# Fitting a helical minibinder to ribonuclease VapC

The binding site on ribonuclease VapC posed a problem of mixed chemistry. Its largely helical surface placed hydrophobic side chains, which are favorable to bury, next to charged ones, which need water or a polar partner. A binder had to accommodate both at close quarters.

Target sequence: MILVETSAWVEFDRATGSRTHQRLRELIIDGADIAVTEPVLMEVLAGARSEAAAERLRCLLTSFHWLPADAGTDFEGAAKIYRACRRAGVTPGGLVDCLIAVVALRHGARLLTADAGFVRMARVVPLVLDV

Starting minibinder, 78 residues: MTLEDVSAKAREVMDLRDQASTPGEARRALDVGKARLAEAQSFAKNHPAEASPLMNRLIAVLASFVFAMQEFWPEANS

Predicted starting complex, target first:
Amino acid sequence: MILVETSAWVEFDRATGSRTHQRLRELIIDGADIAVTEPVLMEVLAGARSEAAAERLRCLLTSFHWLPADAGTDFEGAAKIYRACRRAGVTPGGLVDCLIAVVALRHGARLLTADAGFVRMARVVPLVLDV
Amino acid sequence: MTLEDVSAKAREVMDLRDQASTPGEARRALDVGKARLAEAQSFAKNHPAEASPLMNRLIAVLASFVFAMQEFWPEANS
Repeated sequence: MILVETSAWVEFDRATGSRTHQRLRELIIDGADIAVTEPVLMEVLAGARSEAAAERLRCLLTSFHWLPADAGTDFEGAAKIYRACRRAGVTPGGLVDCLIAVVALRHGARLLTADAGFVRMARVVPLVLDV
Repeated sequence: MTLEDVSAKAREVMDLRDQASTPGEARRALDVGKARLAEAQSFAKNHPAEASPLMNRLIAVLASFVFAMQEFWPEANS
């Protein structure tokens, strides 16, 4: 199972030709178990340039495996990841990135990302990246 | 039409877009994309029992890719 986070969806939507864009394209065509979660949907929709683009992106993302964020555990887990990163001298990109990482860890999912912040986070917590 | 046929259509369109380096090649990628999308959507509409969940996902991906080409292509080439 591969949780695809915001930066990878942006690479795919913009057809950048990047390694991440090409990897996500292959995963989709090959019918891999791709997952999405609420914090990813929120960030992707917030970055949409028009209502039409937002609607298209919502339809696309909700067609994949849905991994619900858990209000009871995941926000506290994100805070723990954030503190662990800071103790290790690694600054996360933000609390939303930590929340995405918690969802991935709780489900044993690999994370597909184009964001170096997750690469740095993976040195501190047992986050497995799809590279 | 099969799941493999829809997968091949999506791959063809994505390959044309990735290889496009001129406005004419970009226009062809868009035109082919629209045609392949219409073929797959028509099949799924007319044969709903044969359109698997994975096939419908690939159709949604193809639709999203065609939409993205329409947004970038006219603006990038004008």

The binder met the target with its first and third helices. Each candidate below was made from the running best, initially the starting design, and compared with it. All structures and outcomes were computed predictions, and none was tested by experiment.

## 1. R11P

Arg11, in the binder's first helix, rested against target Ile29 and lay near the like charge of target Arg25. For this binder, R11P was predicted to hinder binding.

The candidate could not be placed reliably on the target. Proline removed a possible repulsion, but it lacks the backbone amide hydrogen that a helix uses and probably disturbed this one. Arg11 stayed.

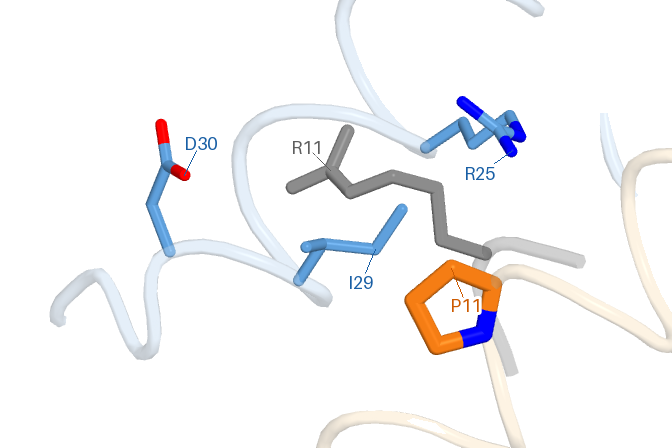
R11P near target Arg25, Ile29 and Asp30, with the old side chain in gray, the new one in orange and target residues in blue. Dashes in these pictures mark polar contacts in a single prediction; some don't hold up in repeat predictions, and the text doesn't count them.

## 2. E71Y

Glu71, in the binder's third helix, only grazed target Ser50, Ala53 and Arg56. Predicted binding after E71Y was about the same.

Tyr71 settled against target Ala53. Binder Ser7 and Arg17 gained hydrogen bonds to the target backbone and Met14 reached target Ile28, while binder Leu54 and Phe67 lost touch with target Gly31 and Ala52, respectively. These shifts may have offset one another, and the substitution was not kept.

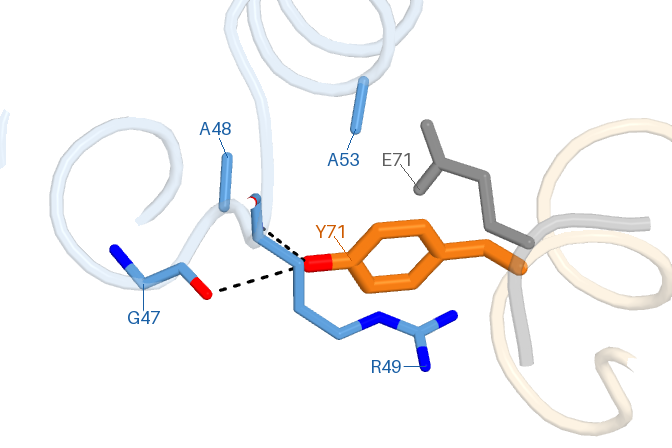
E71Y with target Gly47, Ala48, Arg49 and Ala53, the old binder superimposed on the new pose.

## 3. R17L + F72H

Binder Arg17, in the first helix, lay against Ala15 in a target loop, while Phe72, in the third, brushed target Asp13 and Arg49. Introduced into the running best, R17L + F72H produced a predicted loss in binding.

No dependable bound arrangement emerged. Removing the charge at one position or making the ring more polar at the other could have been responsible, and both substitutions were dropped.

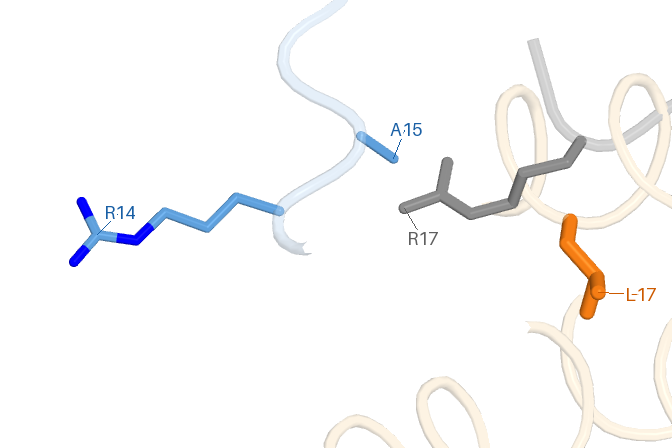
R17L beside target Arg14 and Ala15.

## 4. R17A

This candidate changed binder Arg17 alone, trimming the side chain that met target Ala15 to a methyl group. In the model, R17A hindered binding.

The binder's position became uncertain. Alanine suits helices well, so the likelier cost was the loss of arginine's reach or polar tip, both of which leucine also lacked. Arg17 was retained.

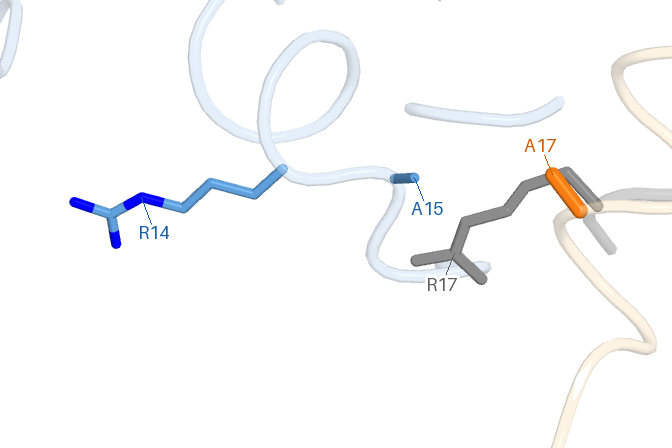
R17A beside target Arg14 and Ala15.

## 5. M14E

Met14, in the binder's first helix, nestled among target Phe12, Arg25 and Ile29. Computed binding after M14E was weaker.

No reliable pose was found. Glutamate might have paired with the target's arginine, but it also brought a charge toward two hydrophobic side chains, where shedding water would probably be costly. Methionine stayed.

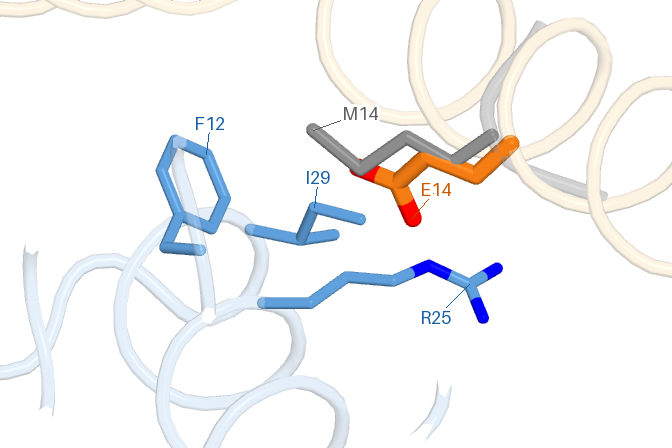
M14E among target Phe12, Arg25 and Ile29, with the variant superimposed on the earlier design's pose.

## 6. S7K + F67R

Ser7, in the binder's first helix, scarcely reached target Ile29, and Phe67, in the third, covered target Ala52, Ala53 and Arg56. Introduced together, S7K + F67R produced a predicted gain in binding to the target.

Lys7 now lay against target Ile29 and Arg67 against target Arg56. Both new residues have long hydrocarbon stems, which may have supplied packing while their charged tips stayed exposed. Neither could be credited alone, and the pair entered the running best.

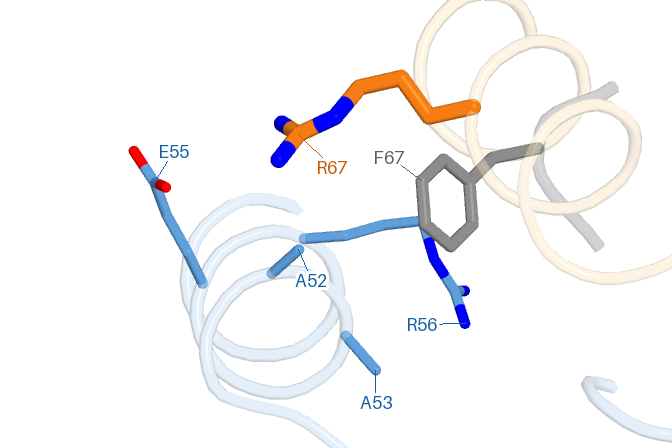
F67R with target Ala52, Ala53, Glu55 and Arg56.

## 7. M14Y + D18S

In the new running best, binder Met14 touched target Arg25 and Ile29, and Asp18, a helical turn away, formed a salt bridge with that same arginine. For this binder, M14Y + D18S was predicted to hinder binding severely.

The complex was too uncertain for its contacts to be read. A rigid tyrosine ring may have fitted poorly, and serine could not preserve a salt bridge, but their effects could not be separated. Neither was kept.

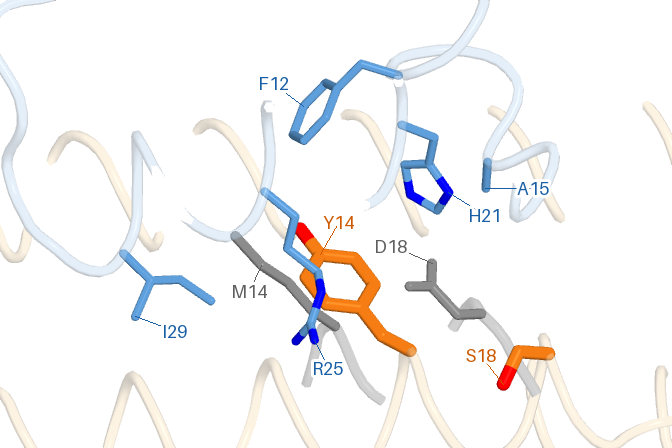
M14Y + D18S with target Phe12, Ala15, His21, Arg25 and Ile29.

## 8. M14Q + F65V

Binder Met14 lay against target Arg25 and Ile29, while Phe65, in the third helix, met target Phe12. Modelled binding after M14Q + F65V was much weaker.

The binder had no convincing placement. Glutamine put a polar amide in a nonpolar contact, and valine reduced the bulk at position 65. This pair alone could not show which mattered, and it was set aside.

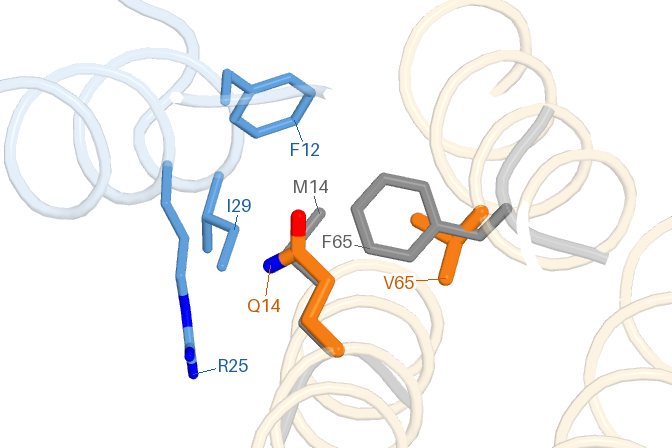
M14Q + F65V near target Phe12, Arg25 and Ile29, with the variant overlaid on the earlier design's pose.

## 9. M14Q + S64H

The same replacement of binder Met14 was paired with one at Ser64, which sat against target Arg56 and Leu60 from the third helix. Introduced into the running best, M14Q + S64H produced a loss in computed binding.

Again no trustworthy pose resulted. The shared glutamine was a suspect, although histidine could also have crowded a space that suited serine. The running best was unchanged.

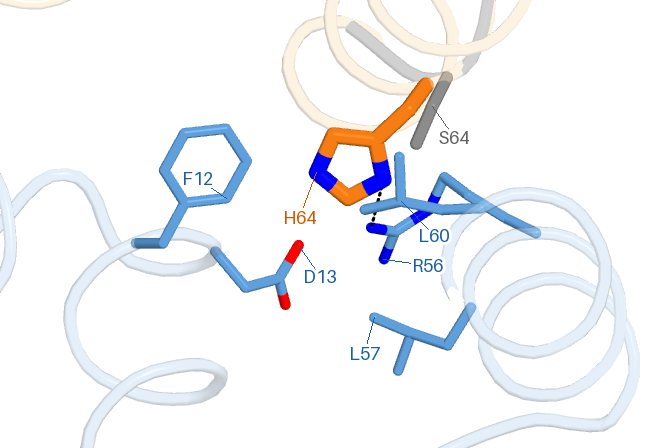
S64H with target Phe12, Asp13, Arg56, Leu57 and Leu60.

## 10. D18E

Binder Asp18 formed a salt bridge with target Arg25, and glutamate offered the same charge on a side chain one methylene longer. For this binder, D18E was predicted to help binding greatly.

Glu18 kept the salt bridge, made a hydrogen bond to target Gln22 and fitted against target Gly17 and His21. The extra length apparently let it reach new partners without giving up the old one. This candidate became the running best.

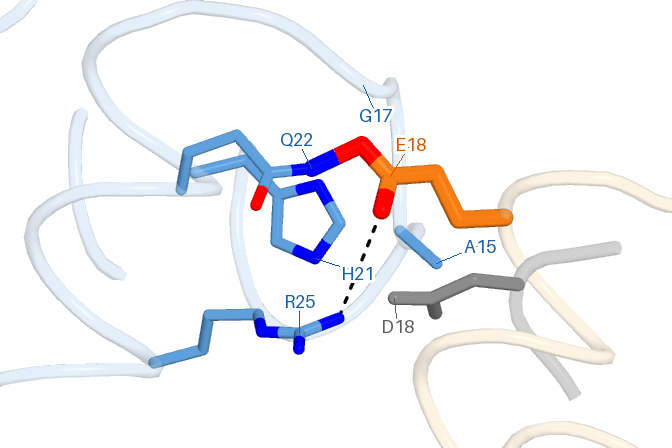
D18E with target Ala15, Gly17, His21, Gln22 and Arg25.

## 11. M14D

Binder Met14 now rested on target Phe12 and Arg25. Predicted binding after M14D was far weaker.

Asp14 still touched target Arg25 and even formed a salt bridge with it, but no longer met target Phe12. Binder Glu18, Leu58 and Ser64 also lost their packing against target His21, Ile28 and Arg56, respectively. An added ion pair seemed a poor exchange for that packing, and Met14 remained.

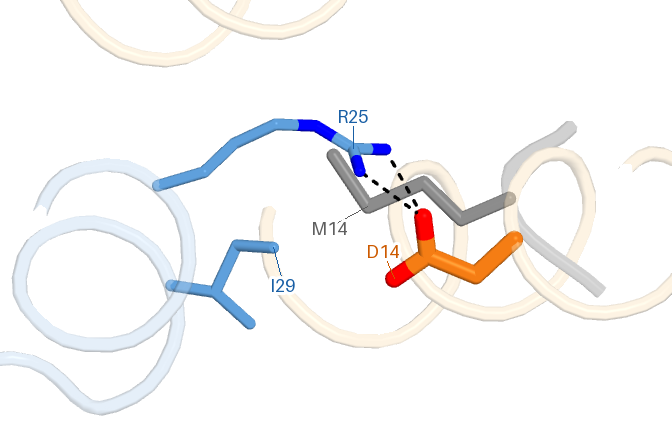
M14D near target Arg25 and Ile29, with the old binder superimposed on the new pose.

## 12. M14L + R67H

Binder Met14 contacted target Phe12 and Arg25. Binder Arg67 by now lay along target Arg56, with a hydrogen bond to the backbone of Ala52 and a salt bridge to Glu55. Introduced into the running best, M14L + R67H produced a large predicted loss in binding.

Leu14 kept only target Arg25, His67 kept only target Arg56, and binder Phe72 parted from target Arg14. Both replacements may have been too short, though the loss could not be divided between them. Neither was carried forward.

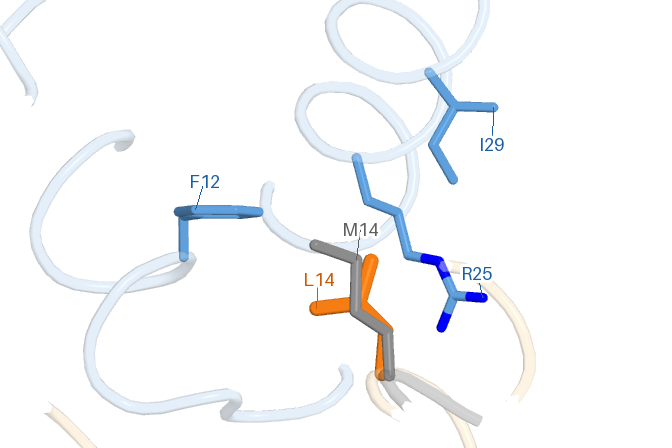
M14L among target Phe12, Arg25 and Ile29.

## 13. A60I

Ala60, in the binder's third helix, had no consistent contact with the target. In the model, A60I helped binding.

Ile60 reached target Ser63. Nearby, binder Arg57 gained a hydrogen bond to that serine's backbone, and binder Val61 came against target Phe12. The larger side chain probably filled unused space and helped seat the helix. It joined the running best.

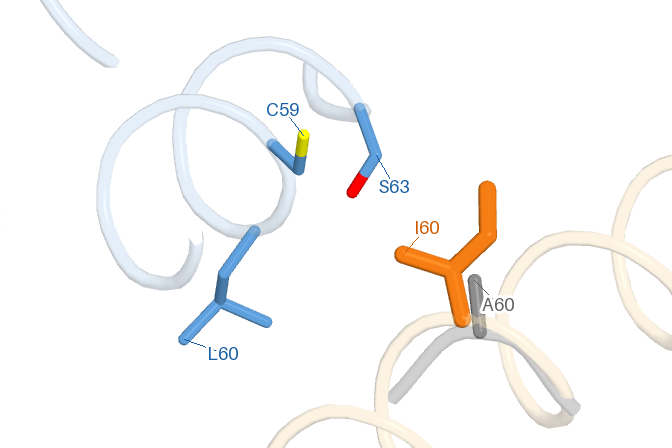
A60I beside target Cys59, Leu60 and Ser63.

## 14. R11F

Binder Arg11 still leaned on target Ile29. Computed binding after R11F was weaker.

Phe11 preserved that contact, but the salt bridge between binder Asp15 and target Arg25 disappeared. The ring found no new partner and may have unsettled the neighboring charged residues. Like proline, it seemed a poor stand-in for a flexible, helix-friendly arginine, which was kept.

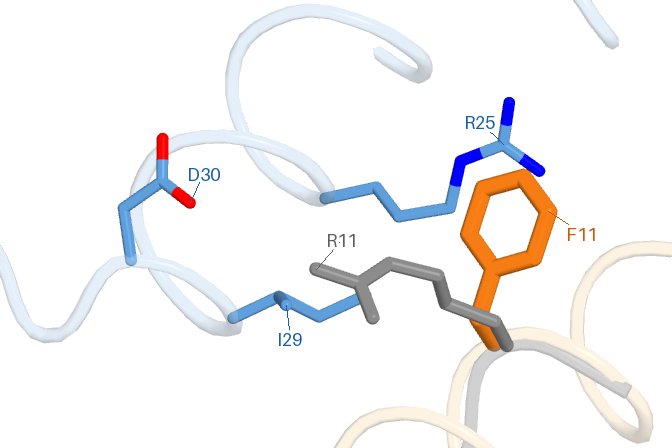
R11F near target Arg25, Ile29 and Asp30.

## 15. R57M

Arg57, in the binder's third helix, lay against target Phe64 and donated a hydrogen bond to the backbone of target Ser63. Introduced into the running best, R57M produced a loss in modelled binding.

Met57 touched target Ile28 as well as Phe64, and binder Arg11 gained a salt bridge with target Glu26. Methionine's side chain could not supply the hydrogen bond, however, which apparently outweighed these additions. Arg57 stayed.

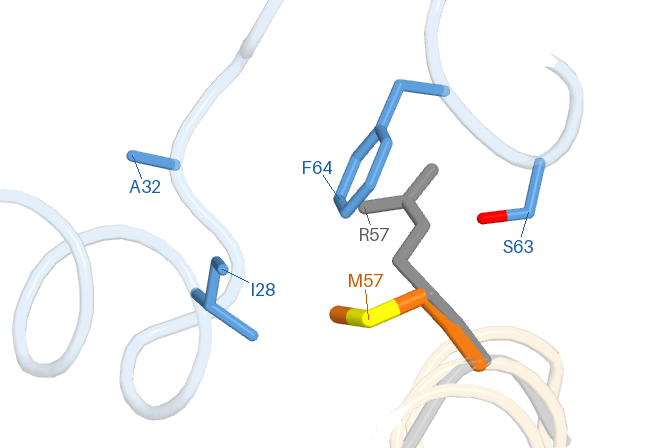
R57M with target Ile28, Ala32, Ser63 and Phe64.

## 16. F65V

By this stage, binder Phe65 made only glancing contact with target Phe12 and Ala15. For this binder, F65V was predicted to help binding.

Val65 packed against target Phe12, suggesting that a compact side chain fitted better than the ring, even though binder Arg67 now lay near the like charge of target Arg56. The substitution was carried forward. Its earlier showing alongside M14Q may therefore have reflected the glutamine, although the binder had also changed in the meantime.

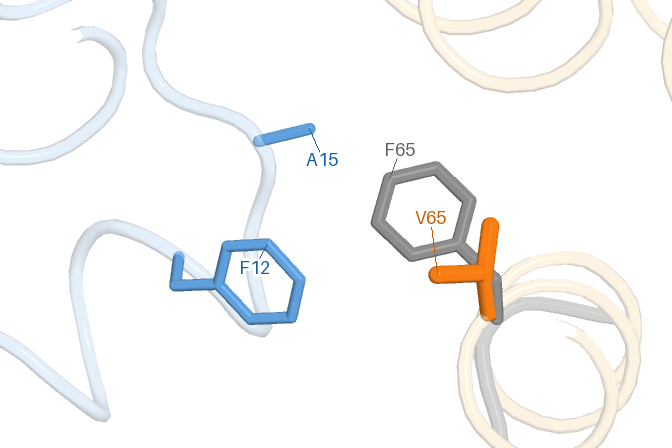
F65V beside target Phe12 and Ala15.

## 17. V61H

Val61, in the binder's third helix, sat in a hydrophobic patch formed by target Phe12, Ile28 and Leu60. Predicted binding after V61H was weaker.

His61 kept target Ile28 and Leu60, exchanged Phe12 for Phe64 and made a hydrogen bond to Ser63. Meanwhile, binder Arg57 lost its hold on target Ser63 and Phe64, and binder Leu58 left target Ile28. The larger, polar ring seemed to gain contacts at its neighbors' expense, so Val61 remained.

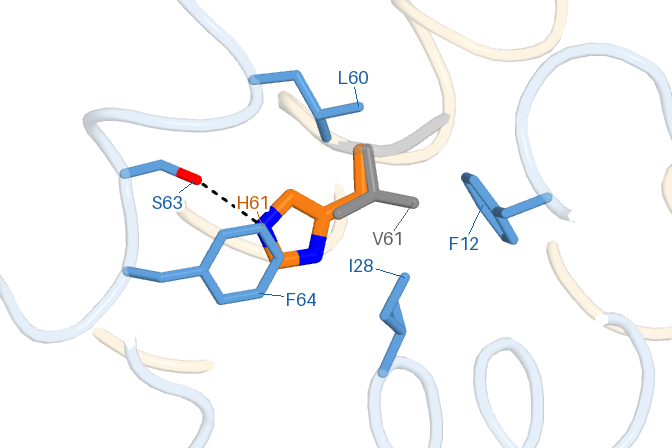
V61H among target Phe12, Ile28, Leu60, Ser63 and Phe64.

## 18. L58W

Leu58, also in the binder's third helix, rested on target Ile28. Introduced into the running best, L58W produced a predicted loss in binding.

Trp58 spanned target Ile28 and Ile29, and binder Glu18 added packing against target Arg25. However, binder Lys7, Leu54 and Val61 lost contact with target Ile29, Gly31 and Phe12, respectively. The bulky indole probably acted as a wedge, and it was not kept.

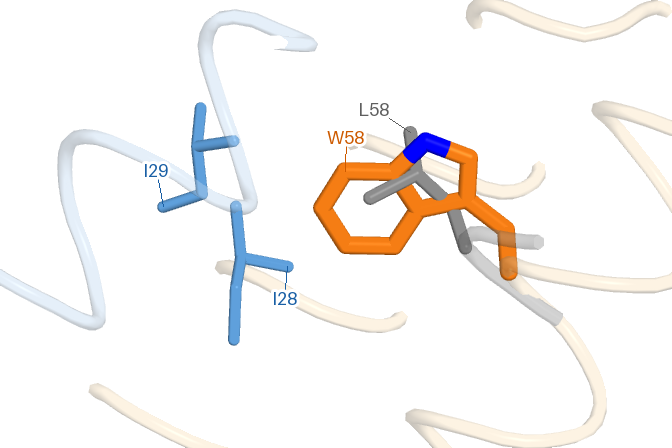
L58W beside target Ile28 and Ile29.

## The best design and what the target favored

The best design overall was candidate 16, which carried S7K + D18E + A60I + F65V + F67R. Its predicted binding was far stronger than that of the starting design, and its interface was modelled with confidence.

Final sequence: MTLEDVKAKAREVMDLREQASTPGEARRALDVGKARLAEAQSFAKNHPAEASPLMNRLIIVLASVVRAMQEFWPEANS

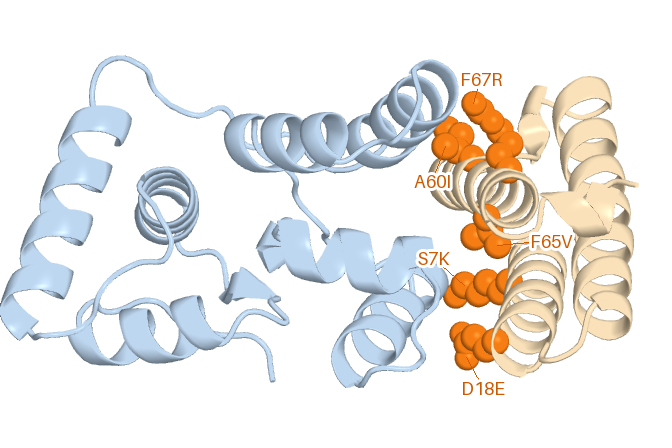
The whole final complex, with the target in pale blue, the binder in pale orange and side chains that differ from the start as orange spheres.

At the center of the interface, the predictions favored nonpolar side chains of moderate size. Binder Met14, Val61 and Val65 gathered around target Phe12, Leu58 and Val61 covered target Ile28, and Ile60 extended the packing to target Ser63. Flexible methionine was preferred at position 14: every candidate that replaced it fared worse, although only the acidic replacements were tried alone.

Around this center, the predictions favored mostly long, charged side chains that could reach specific partners. Binder Asp15 and Glu18 paired with target Arg25, and Glu18 also formed hydrogen bonds to target His21 and Gln22. Binder Arg17, Arg57 and Arg67 bonded to the target backbone at Asp13, Ser63 and Ala52, respectively, while Lys7 and Arg11 lay against target Ile29. Salt bridges joined binder Arg67 to target Glu55 and binder Glu71 to target Arg56, though tyrosine had served about equally well at position 71 in the starting design.

The predictions argued against proline within the first helix, acid at position 14, aromatic rings at positions 11, 58 and 61, and removal of arginine at 17 or 57. They tended to favor a new contact when the surrounding ones survived, so each substitution was best judged by what happened to its neighbors as well as by what it touched.